# Side-chain replacements in a minibinder against a zeta toxin domain-containing protein

## The starting interface

The starting design was a 77-residue minibinder that lay against a zeta toxin domain-containing protein, using one strand and one helix.

Target sequence, possibly a single domain of the protein: MTKRMRIFAGPNGSGKSSIIKAIRNTEVQAGKTLDFGIYINADDIAQNLYVNGLDFSTYKIMYGQGEFEEIVQNSGLLRREFPLSRLLQCIKVSNNRLKVIRKVADEKNDNPYERIAQILADFLRKKLLKEGVKFSFETVFSHPSKVAIIKQAKEEGYKVYLYFVSTEDPTINVHRVKKVRVPQDGHDVPEGKIIDMYYRSMDLLYEAAQHCYQAYFLIIQKKENGITYLHNSS

Starting binder sequence: MDDDDYRIEARRNPENPNIIELIIELPDGRTFVFIAQYFDEEDEDKAFDSLERMITHFFGDFPGDPELREQLDEARK

Predicted complex (target, then binder):
């Protein structure tokens, strides 16, 4: 069975949801569509935490406290203001369902629901990857941990598919690149080649793509506001 | 990317010419696809520029490929 991991990356409002829907509806054979496997969305997790907690059975895994603590401790998502002890005080797990203890969570203004959702999403990804299960997830792709999971997935024999969507050129700060890259020899480097070193904002995506089986990068230009563009529409 | 047989294709999408596609197939079977879409004629140059900048970021020492430049110039016509 081929192990596949699909990552849908891009800022909120980028058209990412529309691309996901289009890919889900693509027929690969008559009457068959792509199978995303288990789907992980941190916003869905956060919503579930507000309502009735997270049922690990939905992801076809069983909660183990020792394993959970080990993965979370090594996640890089804990902070000085939100350590493992704070996380464990905020949650209760029974019958394979994790619930947030609202009284404890509300004692501090430290965004516990959002933090717990991100930690759970990371735990689920690592658990499913270890199990060799087909899965997919959405992300803004702003943290090095996403590159790390792609590398690990490749090492575990996964075919990794990266879909990045943006409504704007991610390299908007071209002038910052010009300041960083000036050749020392007598050969002139044209302005377009000043960008032969990639932008910092693109560093994570560039590195991630090197480990992907397929990578798709979609830049969708948006129509400008009517007030400004009538002058610019020529 | 020295001794590699790259397959490169840059074109306007035949069904929607406002979609510019660039497909790079590596010898080891990996595929990179860059897509830029615009909706108004005034944004056509921005779409091509965005595509070219992104490719330059990803393949900085790759833009020396004359086949890539020729296909992008042809698509822009």
């Amino acid at each position: 069975m081929t192990k596949r991991m699909r990552i849908f990356a891009g800022p909120n409002g980028s058209g990412k949801s529309s691309i996901i829907k289009a890919i889900r509806n693509t027929e690969v054979q008559a009457g068959k569509t792509l199978d995303f496997g288990i789907y992980i969305n941190a916003d869905d997790i956060a919503q579930n935490l507000y309502v009735n907690g997270l049922d690990f059975s939905t992801y076809k895994i069983m909660y183990g406290q020792g394993e959970f603590e080990e993965i979370v401790q090594n996640s890089g998502l804990l902070r000085r203001e939100f350590p493992l002890s704070r996380l464990l005080q905020c949650i209760k797990v029974s019958n394979n369902r994790l619930k947030v203890i609202r009284k404890v969570a509300d004692e501090k203004n430290d965004n516990p629901y959002e933090r717990i959702a991100q930690i759970l999403a990371d735990f689920l990804r690592k658990k499913l990857l270890k199990e060799g299960v087909k899965f997919s997830f959405e992300t803004v792709f702003s943290h090095p941990s996403k590159v790390a999971i792609i590398k690990q997935a490749k090492e575990e024999g996964y075919k990794v598919y990266l879909y990045f969507v943006s409504t704007e050129d991610p390299t908007i700060n071209v002038h910052r690149v010009k300041k960083v890259r000036v050749p020392q020899d007598g050969h002139d480097v044209p302005e377009g080649k000043i960008i032969d070193m990639y932008y910092r904002s693109m560093d994570l995506l560039y590195e991630a793509a090197q480990h992907c089986y397929q990578a798709y990068f979609l830049i969708i230009q948006k129509k400008e506001n009517g007030i400004t563009y009538l002058h610019n529409s020529s | 990317m020295d001794d590699d047989d790259y397959r490169i294709e840059a074109r306007r999408n035949p069904e929607n010419p406002n979609i510019i596609e660039l497909i790079i197939e590596l010898p080891d079977g990996r595929t990179f696809v860059f897509i830029a879409q615009y909706f108004d004629e005034e944004d056509e140059d921005k779409a091509f520029d965005s595509l070219e900048r992104m490719i330059t970021h990803f393949f900085g020492d790759f833009p020396g490929d004359p086949e890539l430049r020729e296909q992008l110039d042809e698509a822009r016509k």

All structures were computed, and every binding outcome is a prediction, not a measurement.

The binder's third strand paired with a target strand, with binder Thr31, Val33, Ile35 and Gln37 making backbone hydrogen bonds along target Tyr213 to Gln221. From the binder's first helix, Met54 and Phe58 rested against target Phe217, and Arg53 formed a salt bridge with target Asp169. All replacements were made in the binder, each time on the best design so far, called the working design.

## The helix and the paired strand

The first variant combined Lys46 to Ala with Thr56 to Met in the helix. Lys46 had grazed target Gln221, and Thr56 had no stable contact. The pair was predicted to weaken affinity and was dropped. No reliable bound structure emerged, so contacts could not explain the loss.

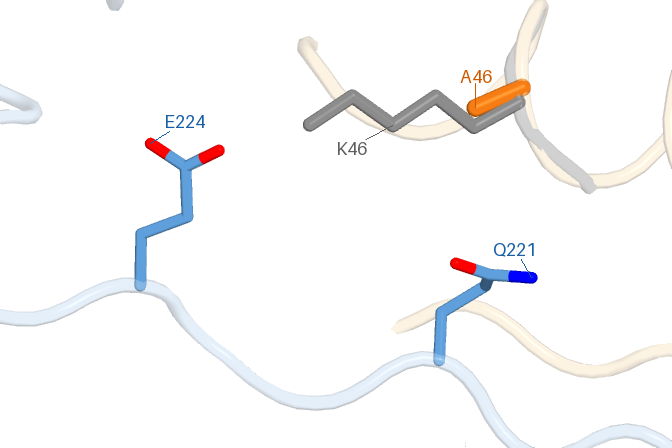
Lys46 to Ala is overlaid on the earlier pose near target Gln221 and Glu224, with the old side chain gray, the new one orange and target residues blue. Here and below, any dashes link polar atoms that lie close in one sampled model; the text follows the consensus of the predictions, so the two can differ.

Gln37 to Met and Ala47 to Tyr altered a strand residue whose backbone bonded to target Ile219 and Gln221, and a helix residue that brushed Gln221. They yielded a binder expected to grip far less firmly than the working design. Its placement was uncertain, though a large ring at position 47 may have crowded the interface.

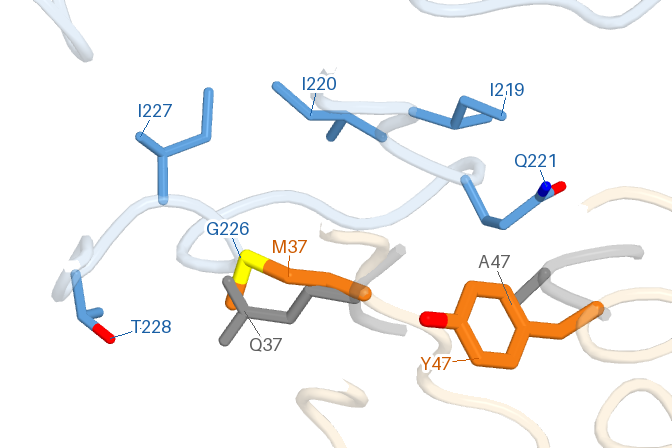
Gln37 to Met and Ala47 to Tyr are shown with target Ile219, Ile220 and Gln221.

Thr31 to Lys came with Asp65 to Thr. The Thr31 backbone had bonded to target Tyr213 and Ala215, while Asp65, in the second helix, had no lasting contact. The pair was likely a large improvement, and this variant became the working design. Lys31 kept both backbone bonds and added packing against target Gln214, whereas Thr65 remained unengaged. The longer reach of lysine plausibly helped, but neither replacement was tested alone.

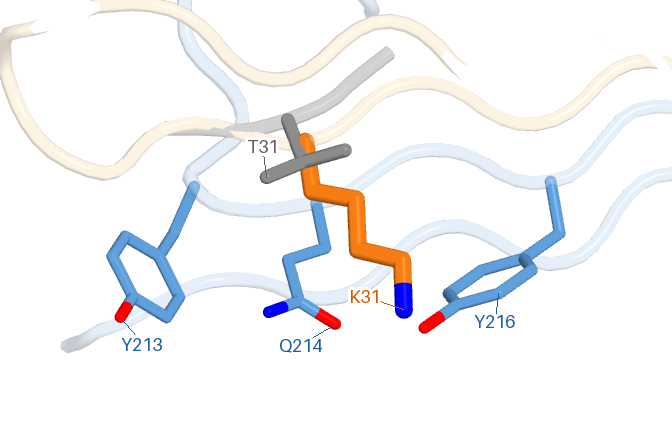
Thr31 to Lys is shown with target Tyr213, Gln214 and Tyr216.

## The hydrophobic patch and its rim

The next variant carried Gly29 to Ala, Ala47 to Gly, Met54 to Gln and His57 to Tyr. Gly29 and Ala47 had lightly touched target Tyr213 and Gln221, respectively. Met54 had lain against target Pro170 and Ile219, and His57 against target Thr171 and Val174. The complex was predicted to form far less readily. Tyr57 gained contacts, including a hydrogen bond to target Asp203, but Gln54 left Ile219 and only skimmed the surface. Losing methionine's nonpolar packing may have outweighed those additions.

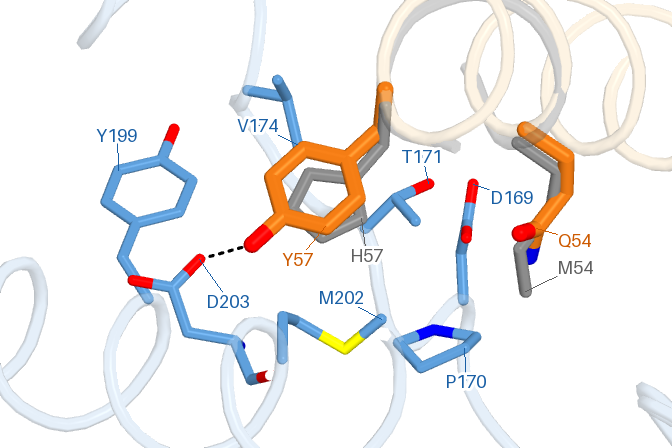
His57 to Tyr and Met54 to Gln are shown near target Pro170, Thr171 and Asp203, with the old binder overlaid on the new pose.

Phe32 to Trp, Phe34 to Tyr, Lys46 to Ile and Phe58 to Tyr were tried together. Phe32 had contacted target Ala209 and Ala215, Phe34 and Phe58 had shared target Phe217, and Phe58 also met target Tyr206. Lys46 had bordered target Gln221. In predicted binding, this variant fell far short of the working design. Trp32 traded Ala215 for target Gln210, Ile46 reached target Ile172, and Tyr58 hydrogen-bonded to Tyr206 but left Phe217. Larger or more polar rings may fit this nonpolar patch poorly.

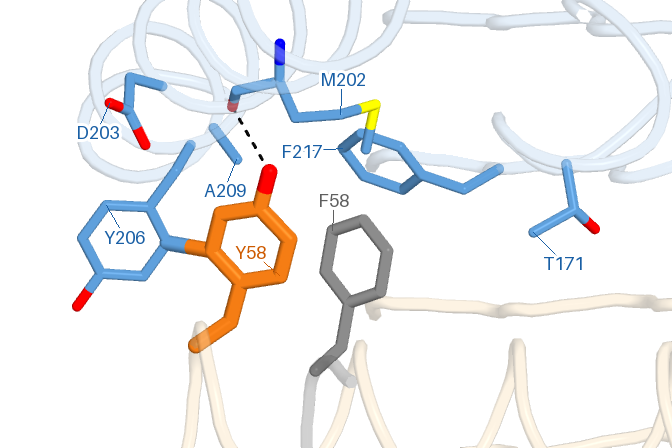
Phe58 to Tyr is shown with target Met202, Tyr206, Ala209 and Phe217.

Phe34 to Tyr was then paired with Asp43 to Asn, at positions resting on target Phe217 and Gln221, respectively. The outcome was a large loss of computed binding. Both new residues kept those partners, but binder Phe32 lost target Ala215 and binder Phe58 lost Phe217. The added hydroxyl may have disturbed the aromatic cluster, although removing the charge at position 43 could also have mattered.

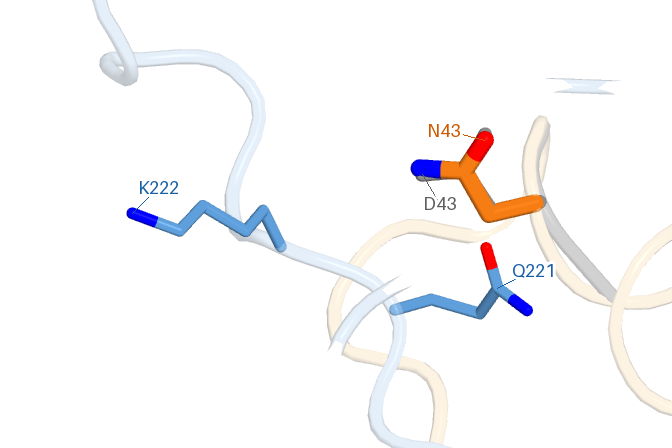
Asp43 to Asn is shown near target Gln221 and Lys222, with the old binder overlaid on the new pose.

Lys31 to Ala and Phe34 to Met replaced the side chains lying against target Gln214 and Phe217, respectively. They sharply weakened modelled affinity. Met34 still reached Phe217, but Ala31 lost both the Gln214 packing and the backbone bond to target Tyr213. This suggested that a long side chain helped seat that end of the strand, though the missing ring at position 34 may have contributed.

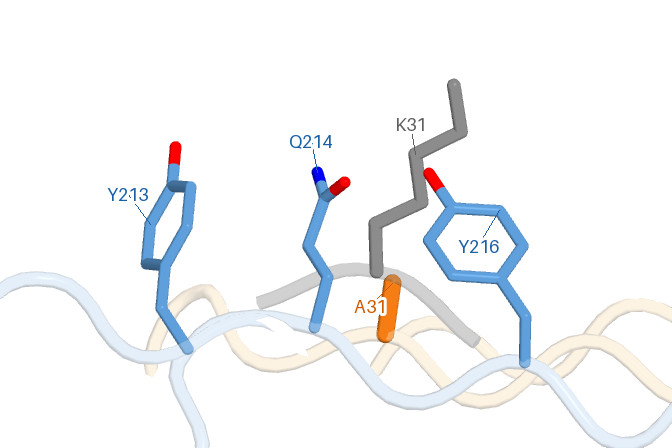
Lys31 to Ala is shown with target Tyr213, Gln214 and Tyr216.

## The helix face and the adjoining loop

Asp43 to Leu and Arg53 to Lys changed one residue lying against target Gln221 and another salt-bridged to target Asp169. The resulting binder was expected to hold the target less firmly. Leu43 added contact with target Lys222, while Lys53 lost the bridge and settled against target Thr171. Elsewhere, binder Glu42 gained a salt bridge to target Lys223, but binder Phe58 lost target Phe217. The new contacts apparently did not make up for the old.

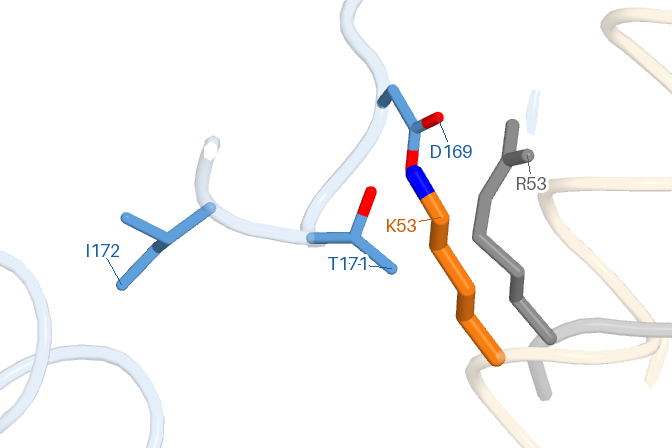
Arg53 to Lys is shown with target Asp169, Thr171 and Ile172.

Arg53 to Lys was also combined with Ala47 to Leu, again replacing the partner of target Asp169, along with a residue at the edge of target Gln221. This was likely a major setback. The complex could not be modelled with confidence, but the result was consistent with limited room at position 47.

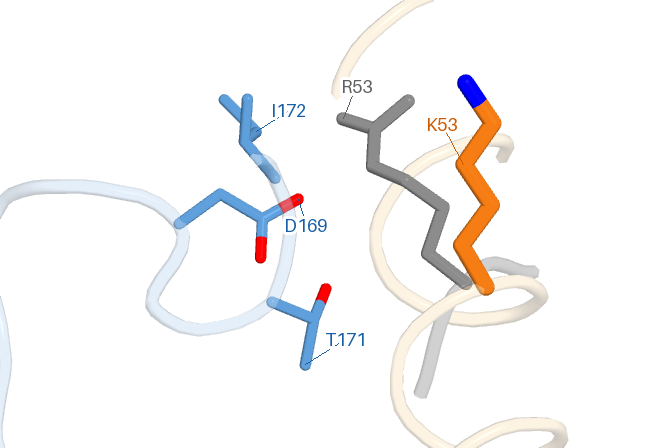
Arg53 to Lys is overlaid on the earlier pose near target Asp169, Thr171 and Ile172.

Phe58 to Val and Gly60 to Pro lay where the helix gave way to a loop. Phe58 had contacted target Tyr206 and Phe217, and Gly60 had no consistent partner. The complex was predicted to form more readily, and both replacements were carried forward. Val58 kept Phe217, Pro60 took over Tyr206, and binder Ser50 gained contact with target Ile219. Dividing one ring's contacts between two compact residues may have improved the fit, and proline may also have stiffened the loop.

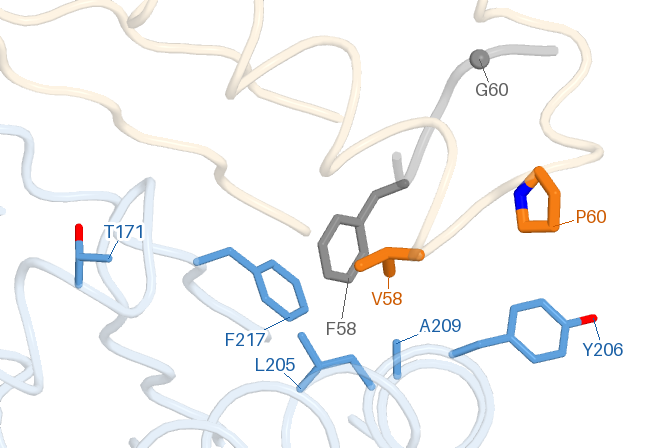
Phe58 to Val and Gly60 to Pro are shown with target Leu205, Tyr206 and Phe217.

## The ends of the paired strand

Another variant carried Arg30 to Phe, Ala36 to Tyr, Ala47 to Arg and Phe59 to Tyr. Arg30 had hydrogen-bonded to the backbone of target Gln210 and leaned on target Tyr213. The others had made glancing contact with target Ile219, Gln221 and Gln210, respectively. This binder greatly underperformed the working design in predicted binding. It had no dependable pose, but phenylalanine cannot supply arginine's side-chain hydrogen bond, and enlarging both alanines may have caused crowding.

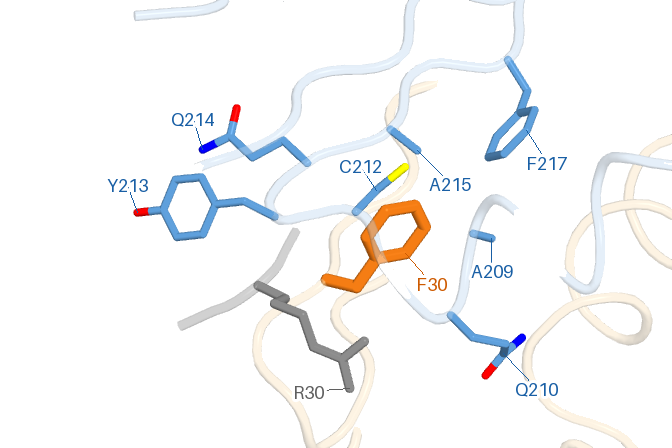
Arg30 to Phe is overlaid on the earlier pose near target Gln210, Cys212 and Tyr213.

Ile19 to Val shortened a second-strand residue touching target Tyr229, and Ala36 to Glu added a charge where alanine had grazed target Ile219. The result was a large loss of predicted binding. Val19 kept its contact, and Glu36 packed against Ile219 and hydrogen-bonded to target Gln221. However, binder Ser50 lost Ile219, and binder Met54 and His57 lost interactions with target Met202. Accommodating glutamate may have displaced the helix.

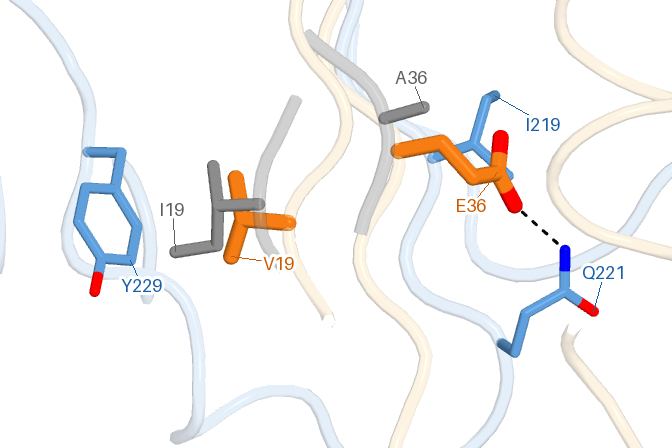
Ala36 to Glu and Ile19 to Val are shown with target Ile219, Gln221 and Tyr229.

Lys31 to Glu reversed the charge beside target Gln214, and Val58 to Ile enlarged the residue on target Phe217. Together they greatly weakened computed affinity. Glu31 hydrogen-bonded to Gln214 but lost the backbone bond to target Tyr213. Ile58 shifted from Phe217 to target Tyr206, which binder Pro60 no longer touched. Either disruption could account for the loss, which came despite a regained salt bridge between binder Arg53 and target Asp169.

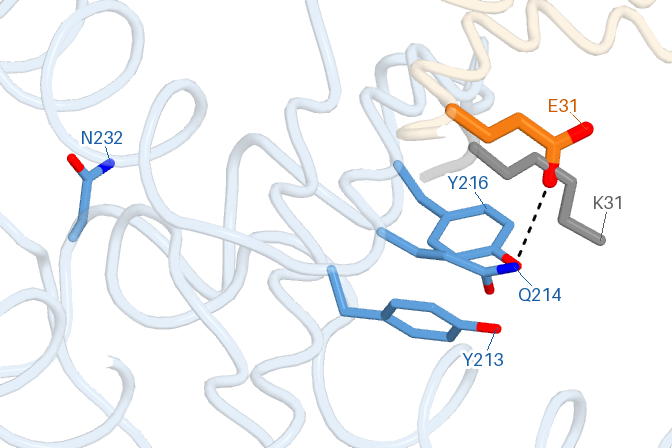
Lys31 to Glu is shown with target Tyr213, Gln214, Tyr216 and Asn232.

Glu21 to Val, Arg30 to Leu, Lys31 to Gly and Phe34 to Pro all fell within strands. Glu21 had touched target Tyr229, Arg30 and Lys31 had engaged target Gln210 and Tyr213 through Ala215, and Phe34 had met target Phe217. They gave a binder expected to grip far less firmly, with no trustworthy bound arrangement. Flexible glycine and a mid-strand proline, which lacks a backbone amide hydrogen, probably destabilized the pairing strand.

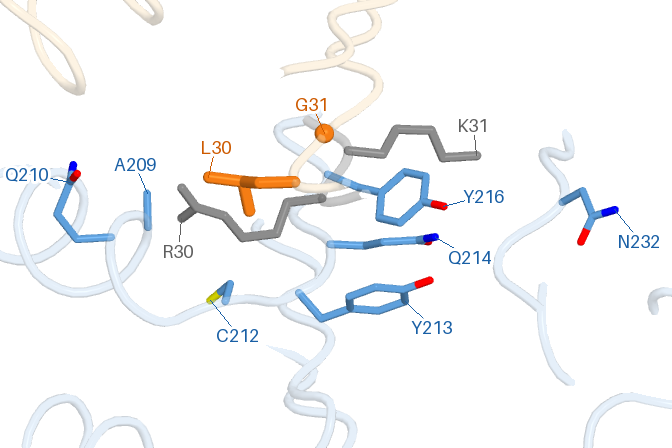
Lys31 to Gly and Arg30 to Leu are overlaid on the earlier pose near target Gln210, Tyr213 and Gln214.

Gln37 to Pro was combined with Phe39 to Ala, Lys46 to Arg and Ser50 to Asn. Gln37 had hydrogen-bonded to target Ile219, Gln221 and Thr228, and Ser50 had rested on Ile219. Phe39 and Lys46 had only brushed target Lys222 and Gln221, respectively. The combination was likely an improvement and was kept.

Pro37 gave up the hydrogen bonds and packed against target Leu218. Arg46 formed a salt bridge with target Glu168 and a hydrogen bond to Gln221, while Asn50 also bonded to Glu168 and retained Ile219. Ala39 lay against target Lys223, which gained salt bridges from binder Asp40 and Glu42. This polar network may have more than offset the shorter strand pairing, although no single replacement could be credited.

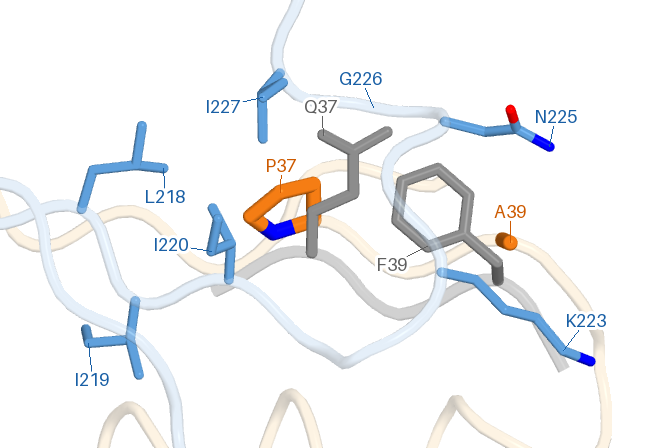
Gln37 to Pro and Phe39 to Ala are shown with target Leu218, Ile219, Ile220 and Lys223.

## The resulting interface

That last variant was the best overall, with a confidently modelled interface and far better predicted binding than the start. It carried Lys31, Pro37, Ala39, Arg46, Asn50, Val58, Pro60 and Thr65.

Final binder sequence: MDDDDYRIEARRNPENPNIIELIIELPDGRKFVFIAPYADEEDEDRAFDNLERMITHVFPDFPGTPELREQLDEARK

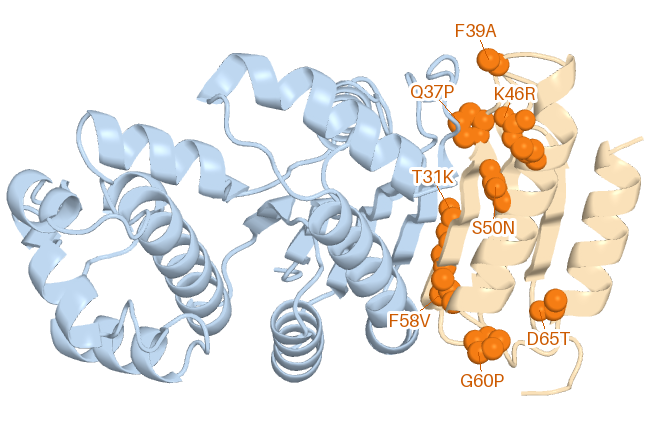
The final complex is shown with the target pale blue, the binder pale orange and side chains that differ from the start as orange spheres.

The predictions favor a binder whose positions 31, 33 and 35 pair by backbone with target Tyr213 through Ile219, with Arg30 and Lys31 securing one end. Beside that strand, they favor nonpolar side chains over target Met202, Tyr206, Ala209 and Phe217: phenylalanine at binder positions 32 and 34, methionine at 54, and compact valine and proline at 58 and 60. At the rim they favor complementary polar groups, with binder Arg46 and Asn50 facing target Glu168, and acidic binder residues at 40, 42 and 43 around target Lys223.

Because replacements always came in groups, individual liabilities remain inferences. The predictions disfavored variants that replaced binder Ala47 or Phe34, enlarged Ala36, made position 54 polar, put a short or acidic residue at 31, or removed arginine from 30 or 53. They also argue against adding a local hydrogen bond at the cost of packing in the hydrophobic patch.